# Reading a Helical Interface, One Swap at a Time

The target was a HEAT repeat domain-containing protein from Oscillatoriales, and the binder was a 64-residue minibinder.

Target sequence: MCDVQPILKQRAQFDDDKYVRCAAVQELAHGWCKEDSEIFELLCDIAINDPVYRDYDWQISPRQTALADIIELYPDRPQTLELVRDLAQNDRDQNLREFAQKKLAELERK

Starting binder sequence: SIFKELRKKTNRVAKKRGYSKKKAAAAFNFVAVMLADVVKEKGVSSVSEKMIDEYIELHKKYRQ

Computed backbone of the complex, before any changes:
Amino acid sequence: MCDVQPILKQRAQFDDDKYVRCAAVQELAHGWCKEDSEIFELLCDIAINDPVYRDYDWQISPRQTALADIIELYPDRPQTLELVRDLAQNDRDQNLREFAQKKLAELERK
Amino acid sequence: SIFKELRKKTNRVAKKRGYSKKKAAAAFNFVAVMLADVVKEKGVSSVSEKMIDEYIELHKKYRQ
Repeated sequence: MCDVQPILKQRAQFDDDKYVRCAAVQELAHGWCKEDSEIFELLCDIAINDPVYRDYDWQISPRQTALADIIELYPDRPQTLELVRDLAQNDRDQNLREFAQKKLAELERK
Repeated sequence: SIFKELRKKTNRVAKKRGYSKKKAAAAFNFVAVMLADVVKEKGVSSVSEKMIDEYIELHKKYRQ
């Protein structure tokens, strides 16, 4: 019986195919071991450091996938708001900045 | 892409299990991640529907 969680973590961070990384991010975020204390930091690392920067909003983005999951799963952590603000202001990917700006407005209305 | 054919195979297996569209998409995400190396190294033809069904069952077990 294989251990699913370590495989998902490895593929989310290190697979060379951006589609595989997005799929792994989604499975980690919605997966079976939600009590894993490492998931928040792993998603944050992907949101910040995944190498894919898009030219167009229809292109796949592991960074945006991870950020969306962070906001969904951890909306109340102060580190979530800090990350969203930083990406909304400073990220080089215009599409990710715009996504983060929309989410920041939603989060700050609370 | 190399995962297009894997998606087609996975959707056929998920349909046989009666999965909704959303549940089939989640199953495909898991199958794609777990079999990524096999598909890249040996091609999608090396991945049978029986093998996919086994991974869907693993996914179901760990998603409960």

The structures and binding effects described here were all computed, not measured, and only experiments could confirm them.

## Around the target's Glu27

The first design carried two swaps, A26R and H59D. Ala26, on the binder's helix 2, only grazed the target's Glu27. His59, on helix 3, made a hydrogen bond to that same glutamate. The pair was predicted to be damaging, and the design scored below the starting binder, which remained the best design so far. The model gave no trustworthy placement for either new side chain, so the new contacts are unknown. One plausible factor is charge: Asp59 would have put a negative group where His59 had met the negative Glu27. The two swaps were not separated, so Arg26 may have mattered too.

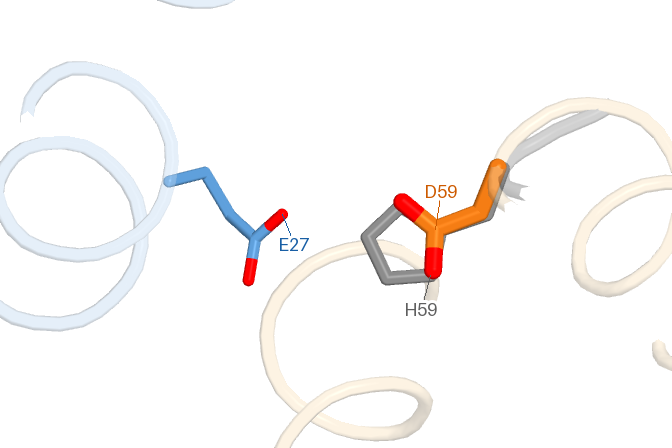
Close-up of H59D beside the target's Glu27, with the old side chain in gray, the new one in orange and the target's residue in blue. Dashes in these pictures mark polar contacts in a single prediction; only those that persist from model to model count as bonds in the text.

## Phe3 and the target's Asp17 edge

The next design combined F3I, A26K, V38D and V44L. Phe3, on helix 1, packed against the target's Asp17 and Val20. Ala26 lay lightly against Glu27, while Val38 and Val44 had no steady contact with the target. Predicted affinity fell, and none of the four swaps was carried forward. Ile3 kept only a slight touch on Asp17 and lost Val20. Lys26 did no more than Ala26 had, and positions 38 and 44 still made no steady contact. Elsewhere, the binder's Asn29 lost its packing on Glu27. The smaller, non-aromatic Ile3 probably covered less of the target's surface, though the other swaps may have contributed.

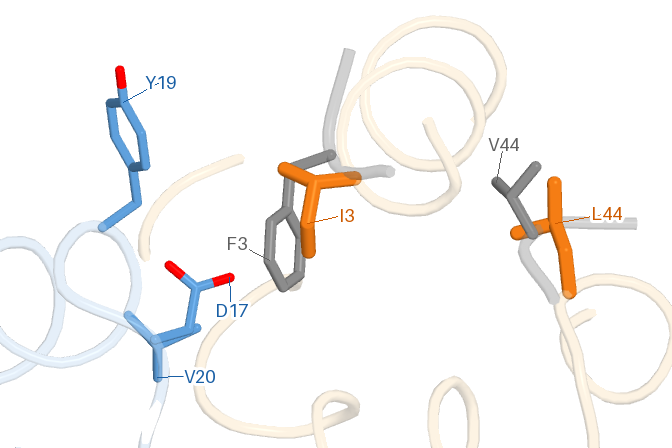
Close-up of F3I and V44L, with the target's Asp17, Tyr19 and Val20.

A third design returned to Phe3 with F3E and added Y62M. Phe3 packed on the target's Asp17 and Val20, as before. Tyr62, on helix 3, packed on the target's Val4. Together the swaps were expected to hurt badly: computed binding went far down, and the starting binder was kept. Neither new side chain could be placed with confidence. Glu3 would have brought a negative charge towards the negative Asp17, a likely source of trouble, but the result cannot be divided between the two positions.

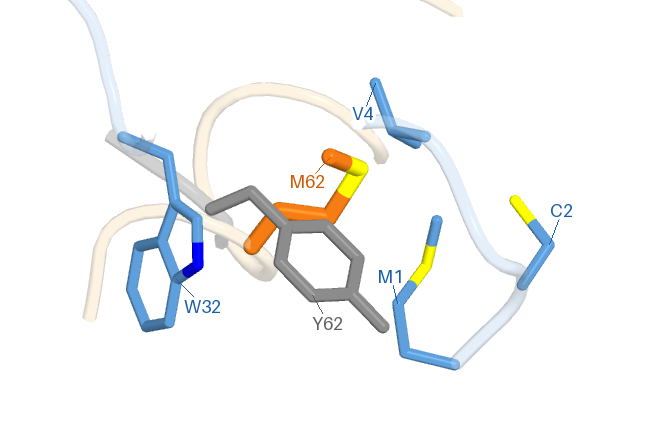
Close-up of Y62M, with the target's Met1, Cys2, Val4 and Trp32.

Four swaps came next: F3Q, N29Q, K40N and Y62I. Phe3 and Tyr62 held the contacts just described. Asn29, on helix 2, packed on the target's Ala23 and Glu27, and Lys40, farther along that helix, formed salt bridges with Asp15 and Asp16. This design scored far below the best design so far and was set aside. Again the model offered no reliable pose. Losing the positive charge of Lys40 near two aspartates is one likely cost, but with four contact positions altered at once, no single swap can be blamed.

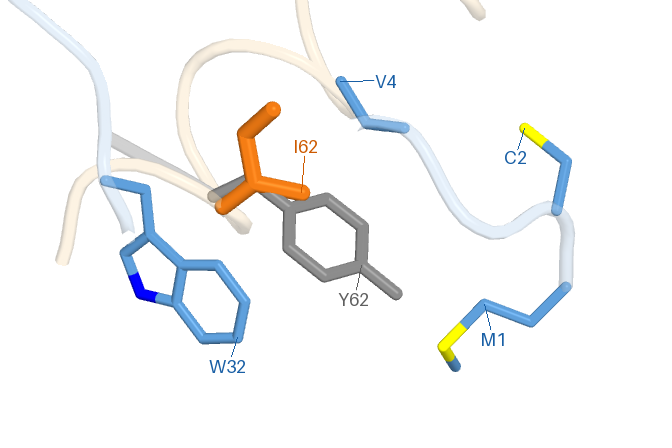
Close-up of Y62I, laid onto the earlier design's pose, with the target's Met1, Cys2, Val4 and Trp32.

The following design tried F3Y, R7Q, K61R and R63M. Phe3 still packed on Asp17 and Val20, and Arg7 had no steady contact. Lys61, on helix 3, brushed the target's Met1 and Trp32. Its neighbor Arg63 made a salt bridge with Glu27 and packed on His30. The combination was predicted to be damaging, and the starting binder stayed in place. Tyr3 kept both of Phe3's contacts, so the recorded contacts show no loss there. Gln7 remained without a steady contact, and Arg61 lost the light touches of Lys61. Met63 packed on Gly31 instead of Glu27 and His30, while Leu58 gained packing on Met1. An uncharged methionine cannot form a salt bridge, which probably accounts for part of the fall.

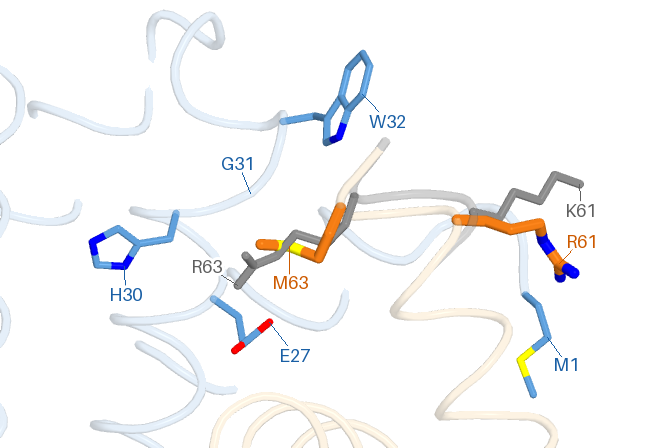
Close-up of R63M and K61R, with the target's Met1, Glu27, His30, Gly31 and Trp32.

## The middle of helix 2

One swap made up the next design: A32L. Ala32 sat on the binder's helix 2 without a steady target contact. The change was predicted to be advantageous, and the design with Leu32 became the best design so far. Leu32 packed on the target's Val20, although the binder's Ala36 lost its own packing there. The larger greasy side chain probably covered Val20 better than the small alanine did. Because nothing else changed, the gain belonged to this swap.

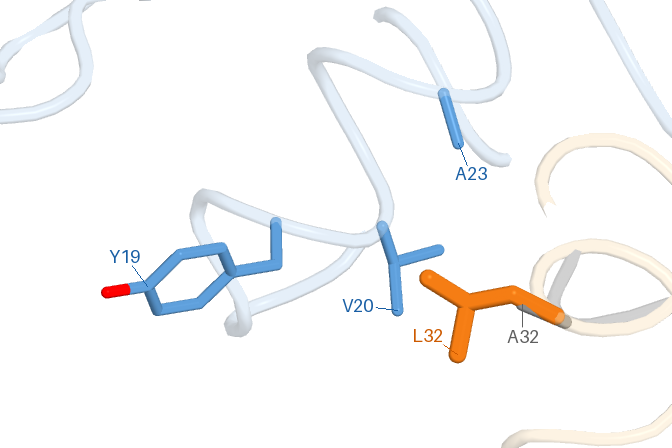
Close-up of A32L, with the target's Tyr19, Val20 and Ala23.

Position 32 was then tested again, with L32S alongside H59Y. Leu32 packed on Val20, and His59 now both packed on Glu27 and hydrogen-bonded to it. The result was a large predicted loss, so Leu32 and His59 were kept. Ser32 merely grazed the target's Ala23, and Tyr59 lay lightly against Trp32. Asn29 gained hydrogen bonds to Glu27 and to the backbone of Ala23, and Met34 gained packing on Val4, but Tyr62 lost a hydrogen bond to the target's Gln5. Small, polar Ser32 was likely a poor replacement for leucine against Val20. The change at position 59 shares the uncertainty.

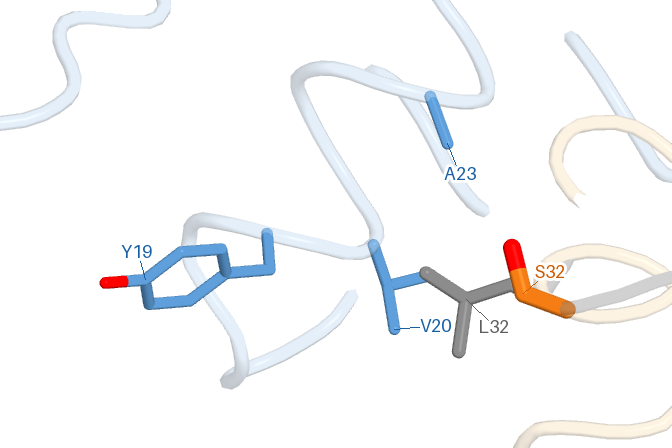
Close-up of L32S, with the target's Tyr19, Val20 and Ala23.

The next pair was M34F and K40E. Met34, on helix 2, packed on the target's Ile7, and Lys40 formed salt bridges with Asp15 and Asp16. The design scored above its predecessor, so both Phe34 and Glu40 were carried forward. Phe34 packed on Val4 as well as Ile7, and Tyr62 gained packing on Trp32. Glu40, by contrast, sat close to the target's Asp17, which carries the same charge. The broader greasy contact of Phe34 may have outweighed that unfavorable pairing, but the two swaps were never tested apart.

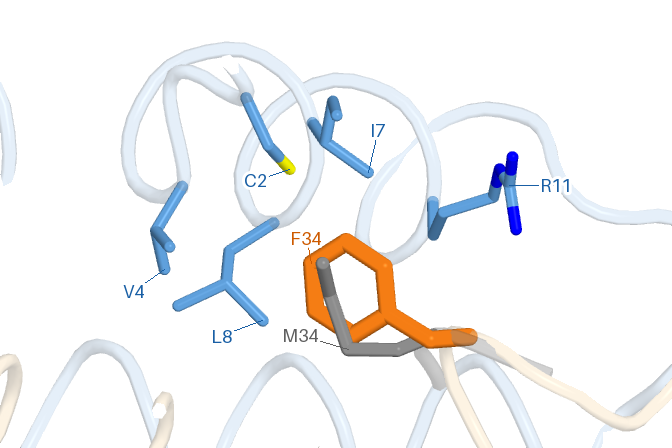
Close-up of M34F, with the target's Cys2, Val4, Ile7, Leu8 and Arg11.

Four more swaps followed: E5D, V33I, E40K and H59W. Glu5, on helix 1, had no steady contact. Val33 packed on the target's Leu8, Arg11, Ala23 and Ala24, while its backbone hydrogen-bonded to Arg11. Glu40 lay near the like-charged Asp17, and His59 packed on and hydrogen-bonded to Glu27. Predicted affinity rose, and all four swaps joined the best design so far. Lys40 now packed on Asp17 and formed a salt bridge with it, so opposite charges had replaced like ones, a likely help. Ile33 kept every contact of Val33, Trp59 kept the hydrogen bond to Glu27, and Asp5 still made no steady contact. Nearby, Asn29 gained a hydrogen bond to Glu27, Phe30 gained packing on Leu8, and Tyr62 gained packing on Glu27. The share owed to each swap remained unknown.

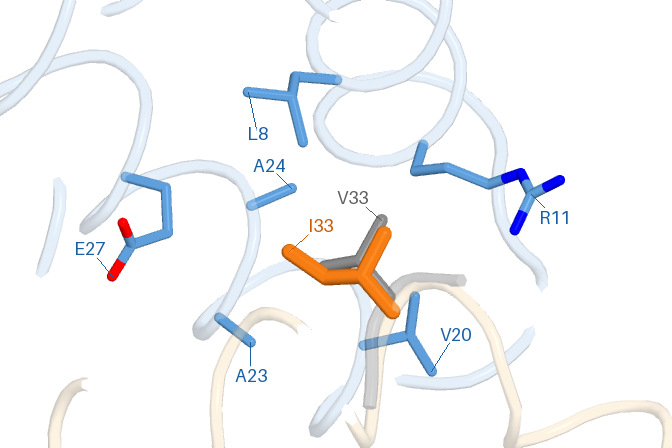
Close-up of V33I, with the target's Leu8, Arg11, Val20, Ala23, Ala24 and Glu27.

## Tyr62, Phe30 and the groove they share

The next design paired F3Q with Y62V. By this stage Phe3 packed on the target's Asp17 and Tyr19. Tyr62 packed on Val4, Leu8, Glu27, Gly31 and Trp32, and its side chain hydrogen-bonded to Gln5 and to the backbone of Glu27. Computed binding went far down, and Phe3 and Tyr62 were retained. Gln3 kept only Tyr19, and Val62 kept only Val4. Ile33 gained packing on Glu27, but Ser1 lost Tyr19, Asn29 lost its hydrogen bond to Glu27, and Phe30 lost Leu8. Valine is smaller than tyrosine and has no hydroxyl, which fits the shrunken contact at 62, though Gln3 may also have hurt.

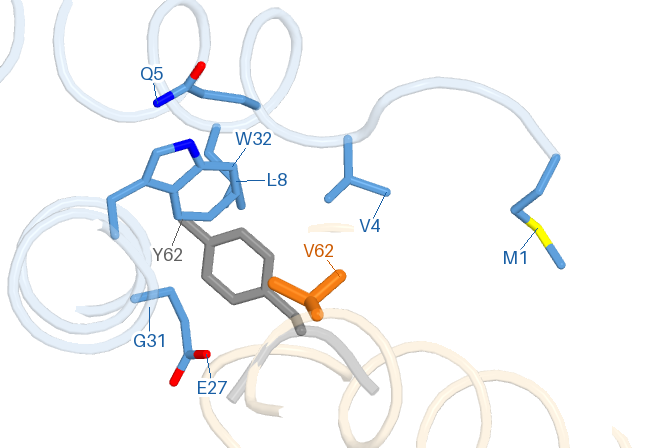
Close-up of Y62V, with the target's Met1, Val4, Gln5, Leu8, Glu27, Gly31 and Trp32.

A broader set came next: S1N, N29V, L32Y and Y62L. Ser1, at the start of the chain, packed on Tyr19 of the target. Asn29 packed on Ala23 and Glu27 and hydrogen-bonded to Glu27, Leu32 packed on Tyr19 and Val20, and Tyr62 held its wide set of contacts. The four together were expected to hurt severely, and none was adopted. No dependable pose emerged. Val29 and Leu62 both lack polar side-chain groups, so the hydrogen bonds made from those positions could not have been kept. How much that mattered beside the other two swaps is unclear.

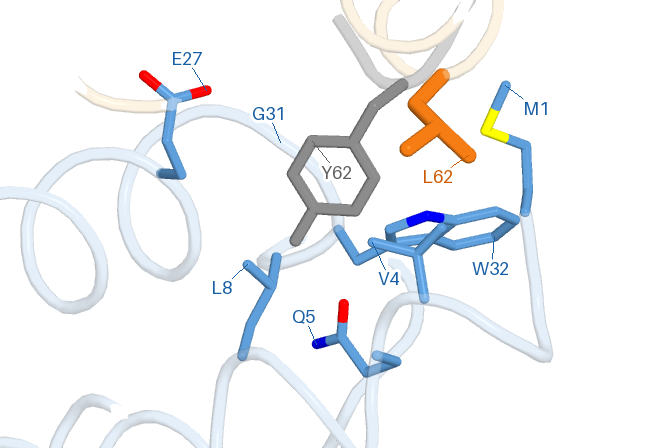
Close-up of Y62L, laid onto the earlier design's pose, with the target's Met1, Val4, Gln5, Leu8, Glu27, Gly31 and Trp32.

Then came F3M with F30E. Phe3 packed on Asp17 and Tyr19; Phe30, on helix 2, packed on the target's Val4, Leu8 and Glu27. The design scored far below the best design so far, which was left unchanged. The model could not settle on a convincing position for either new residue. Glu30 would have placed a negative charge near the negative Glu27 and among greasy neighbors, a likely problem, but Met3 came with it and the two effects could not be told apart.

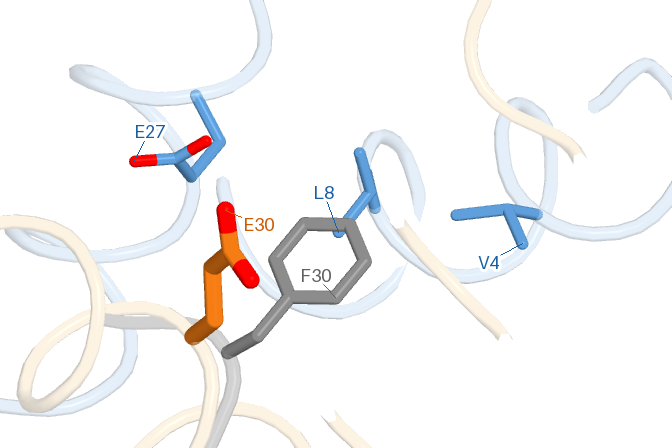
Close-up of F30E, laid onto the earlier design's pose, with the target's Val4, Leu8 and Glu27.

Position 30 was next changed alone, by F30L. Phe30 again started from packing on Val4, Leu8 and Glu27. Even this greasy-for-greasy swap was predicted to be strongly damaging, and Phe30 stayed. Leu30 had no steady target contact. Around it, Leu32 exchanged Val20 for Ala23, Ile33 gained Glu27, and Trp59 gained Val4 but lost its hydrogen bond to Glu27; Leu58 also lost Val4. Leucine has no aromatic ring and is smaller than phenylalanine, so it probably could not reach the same surfaces. Here the loss can be assigned to the one swap.

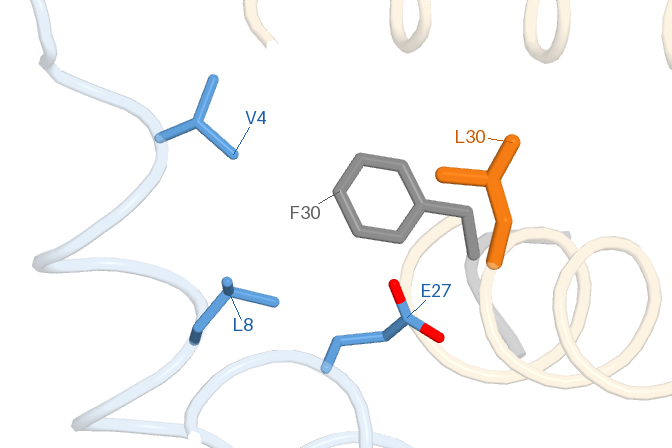
Close-up of F30L, with the target's Val4, Leu8 and Glu27.

The following design joined L58I to Y62F. Leu58, on helix 3, packed on the target's Val4, and Tyr62 combined broad packing with its two hydrogen bonds. Predicted affinity fell sharply, and both original residues were kept. Phe62 still packed on Val4, Leu8, Glu27 and Gly31, and it reached Cys33 in place of Trp32. Both hydrogen bonds were gone, as expected without tyrosine's hydroxyl. Ile58 only skimmed Val4, Asn29 lost its hydrogen bond to Glu27, and Phe30 lost Leu8, while Ile33 gained Glu27. The missing hydroxyl is a likely part of the explanation, but Ile58 keeps it from being the whole proof.

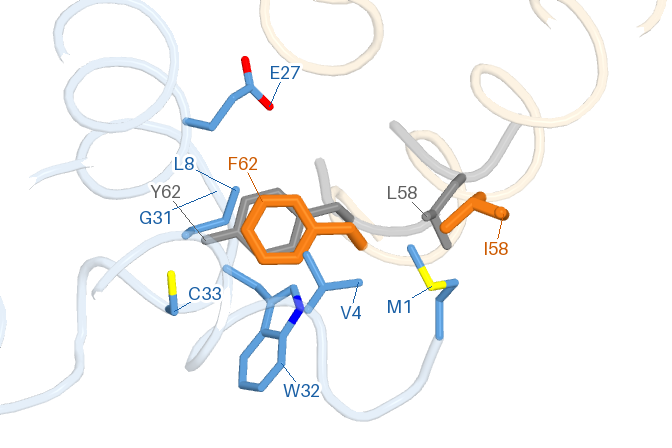
Close-up of Y62F and L58I, with the target's Met1, Val4, Leu8, Glu27, Gly31, Trp32 and Cys33.

F30L then reappeared, this time with A26G. Phe30 made its usual contacts with Val4, Leu8 and Glu27, and Ala26 lightly touched Glu27. The design was again expected to lose much of its computed binding, and neither swap was accepted. Leu30 retained only faint contact with Val4 and Leu8, while Gly26 touched Glu27 as lightly as alanine had. Arg63 gained a hydrogen bond to the backbone of the target's His30. The smaller, ringless Leu30 probably explains much of the loss, in line with the earlier test of F30L alone; any effect of Gly26 was not isolated.

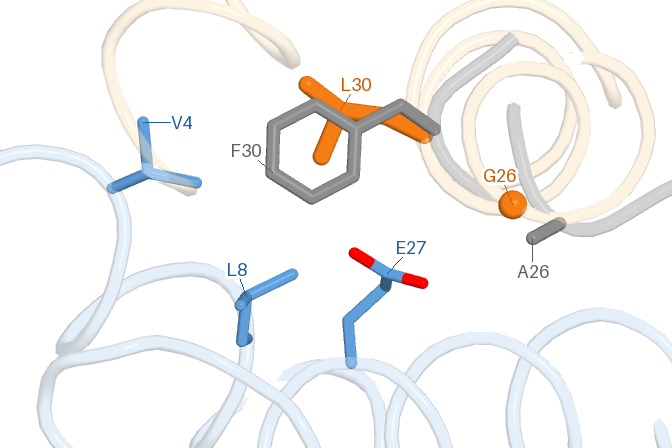
Close-up of F30L and A26G, with the target's Val4, Leu8 and Glu27.

Y62M was now tried by itself. Tyr62 began with its packing on Val4, Leu8, Glu27, Gly31 and Trp32 and its hydrogen bonds to Gln5 and the backbone of Glu27. The single swap was predicted to be highly damaging, so Tyr62 remained. Met62 packed only on Val4 and Trp32. Ile33 gained packing on Glu27 but lost its backbone hydrogen bond to Arg11, Asn29 lost its hydrogen bond to Glu27, and Phe30 lost Leu8. Methionine is greasy, but it has neither a ring nor a hydroxyl, which probably left too little of tyrosine's role filled.

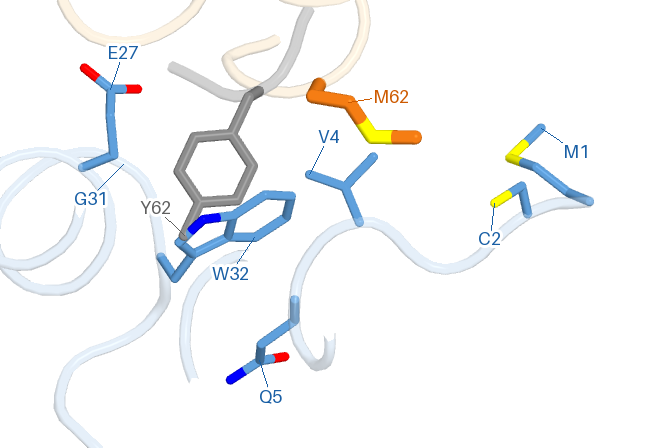
Close-up of Y62M, with the target's Met1, Cys2, Val4, Gln5, Glu27, Gly31 and Trp32.

A charged residue was tested at the same place with Y62K, also alone. It replaced the same broad packing and pair of hydrogen bonds. The design scored far below the best design so far, and Tyr62 was kept once more. Lys62 packed on Trp32 only. Phe30 gained Trp32 but lost Leu8 and Glu27; Arg63 gained Gly31, Ile33 gained Glu27, and Asn29 lost its hydrogen bond to Glu27. A positive charge near Glu27 might have seemed suitable, yet Lys62 made no recorded contact with it. The loss of tyrosine's aromatic packing is the likelier reason for the fall.

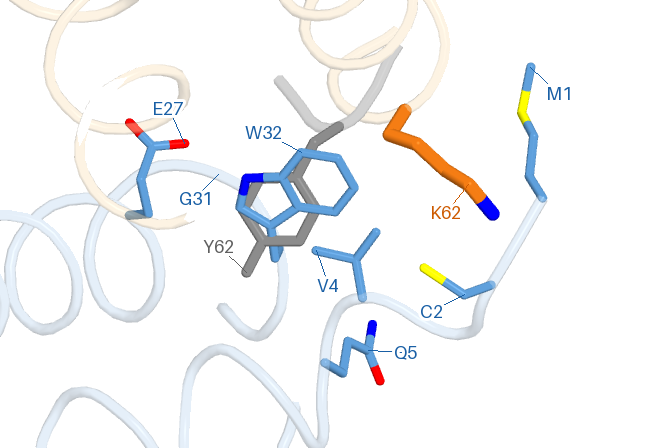
Close-up of Y62K, with the target's Met1, Cys2, Val4, Gln5, Glu27, Gly31 and Trp32.

## The Met1 edge

K61M changed one residue on helix 3. Lys61 packed on the target's Met1. The swap was predicted to be tolerated: computed binding stayed about the same, and Lys61 was kept. Met61 packed on Met1 too. The preserved contact fits the unchanged result and suggests that the lysine's charge mattered little here.

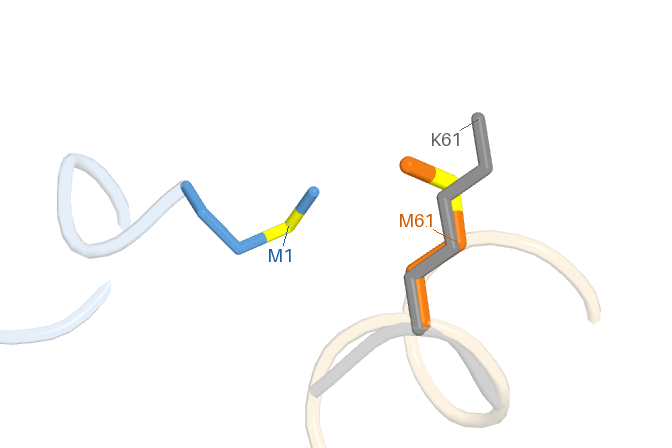
Close-up of K61M, with the target's Met1.

The best design overall was therefore the one reached with E5D, V33I, E40K and H59W, which also carried the earlier A32L and M34F. Position 40 had returned to its original lysine. This design scored far above the starting binder, and its modelled interface was confident.

Final binder sequence: SIFKDLRKKTNRVAKKRGYSKKKAAAAFNFVLIFLADVVKEKGVSSVSEKMIDEYIELWKKYRQ

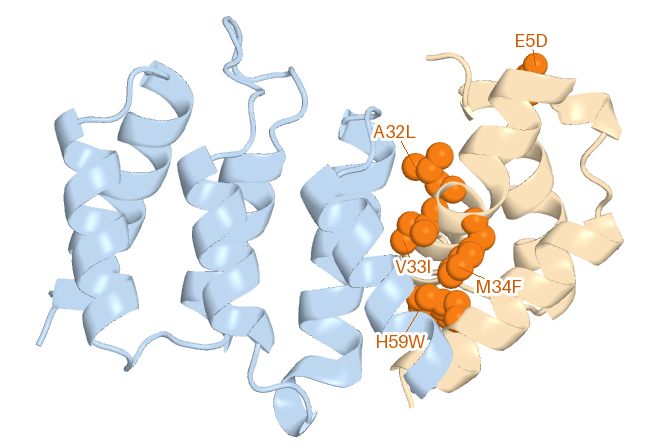
The whole final complex, with the target in pale blue, the binder in pale orange, and the side chains that differ from the start shown as orange spheres.

## What this target wants from a binder

The predictions favor an aromatic core made by Tyr62 and Phe30 against the target's Val4, Leu8 and Glu27. Position 62 gave the clearest lesson. Methionine and lysine each failed there alone, and every other replacement tried belonged to a design that scored far lower. The tyrosine appeared to need both its ring and its hydroxyl. At position 30, leucine alone was enough to cause a large predicted loss, so a greasy side chain was not sufficient without the ring.

Beside that core, the predictions favor a sizeable greasy residue at 32, facing the target's Tyr19 and Val20. Leucine beat alanine in a clean comparison, while serine and tyrosine appeared only in losing combinations. Phe34, Ile33 and Trp59 all belonged to improved designs, but their separate worth was not shown. Phe3 survived every challenge, though always in company with other swaps, so the case for it is suggestive.

Charge called for attention at the edges. Lysine at 40 suits the target's acidic Asp15, Asp16 and Asp17, although a design with glutamate there once improved alongside M34F. Arg63 paired with Glu27, and its only replacement came in a weaker-scoring combination. The predictions advise against adding negative charge near Glu27 or Asp17, with the caution that those swaps were never tested alone. Position 61 was more forgiving, since lysine and methionine were predicted to serve about equally well beside Met1.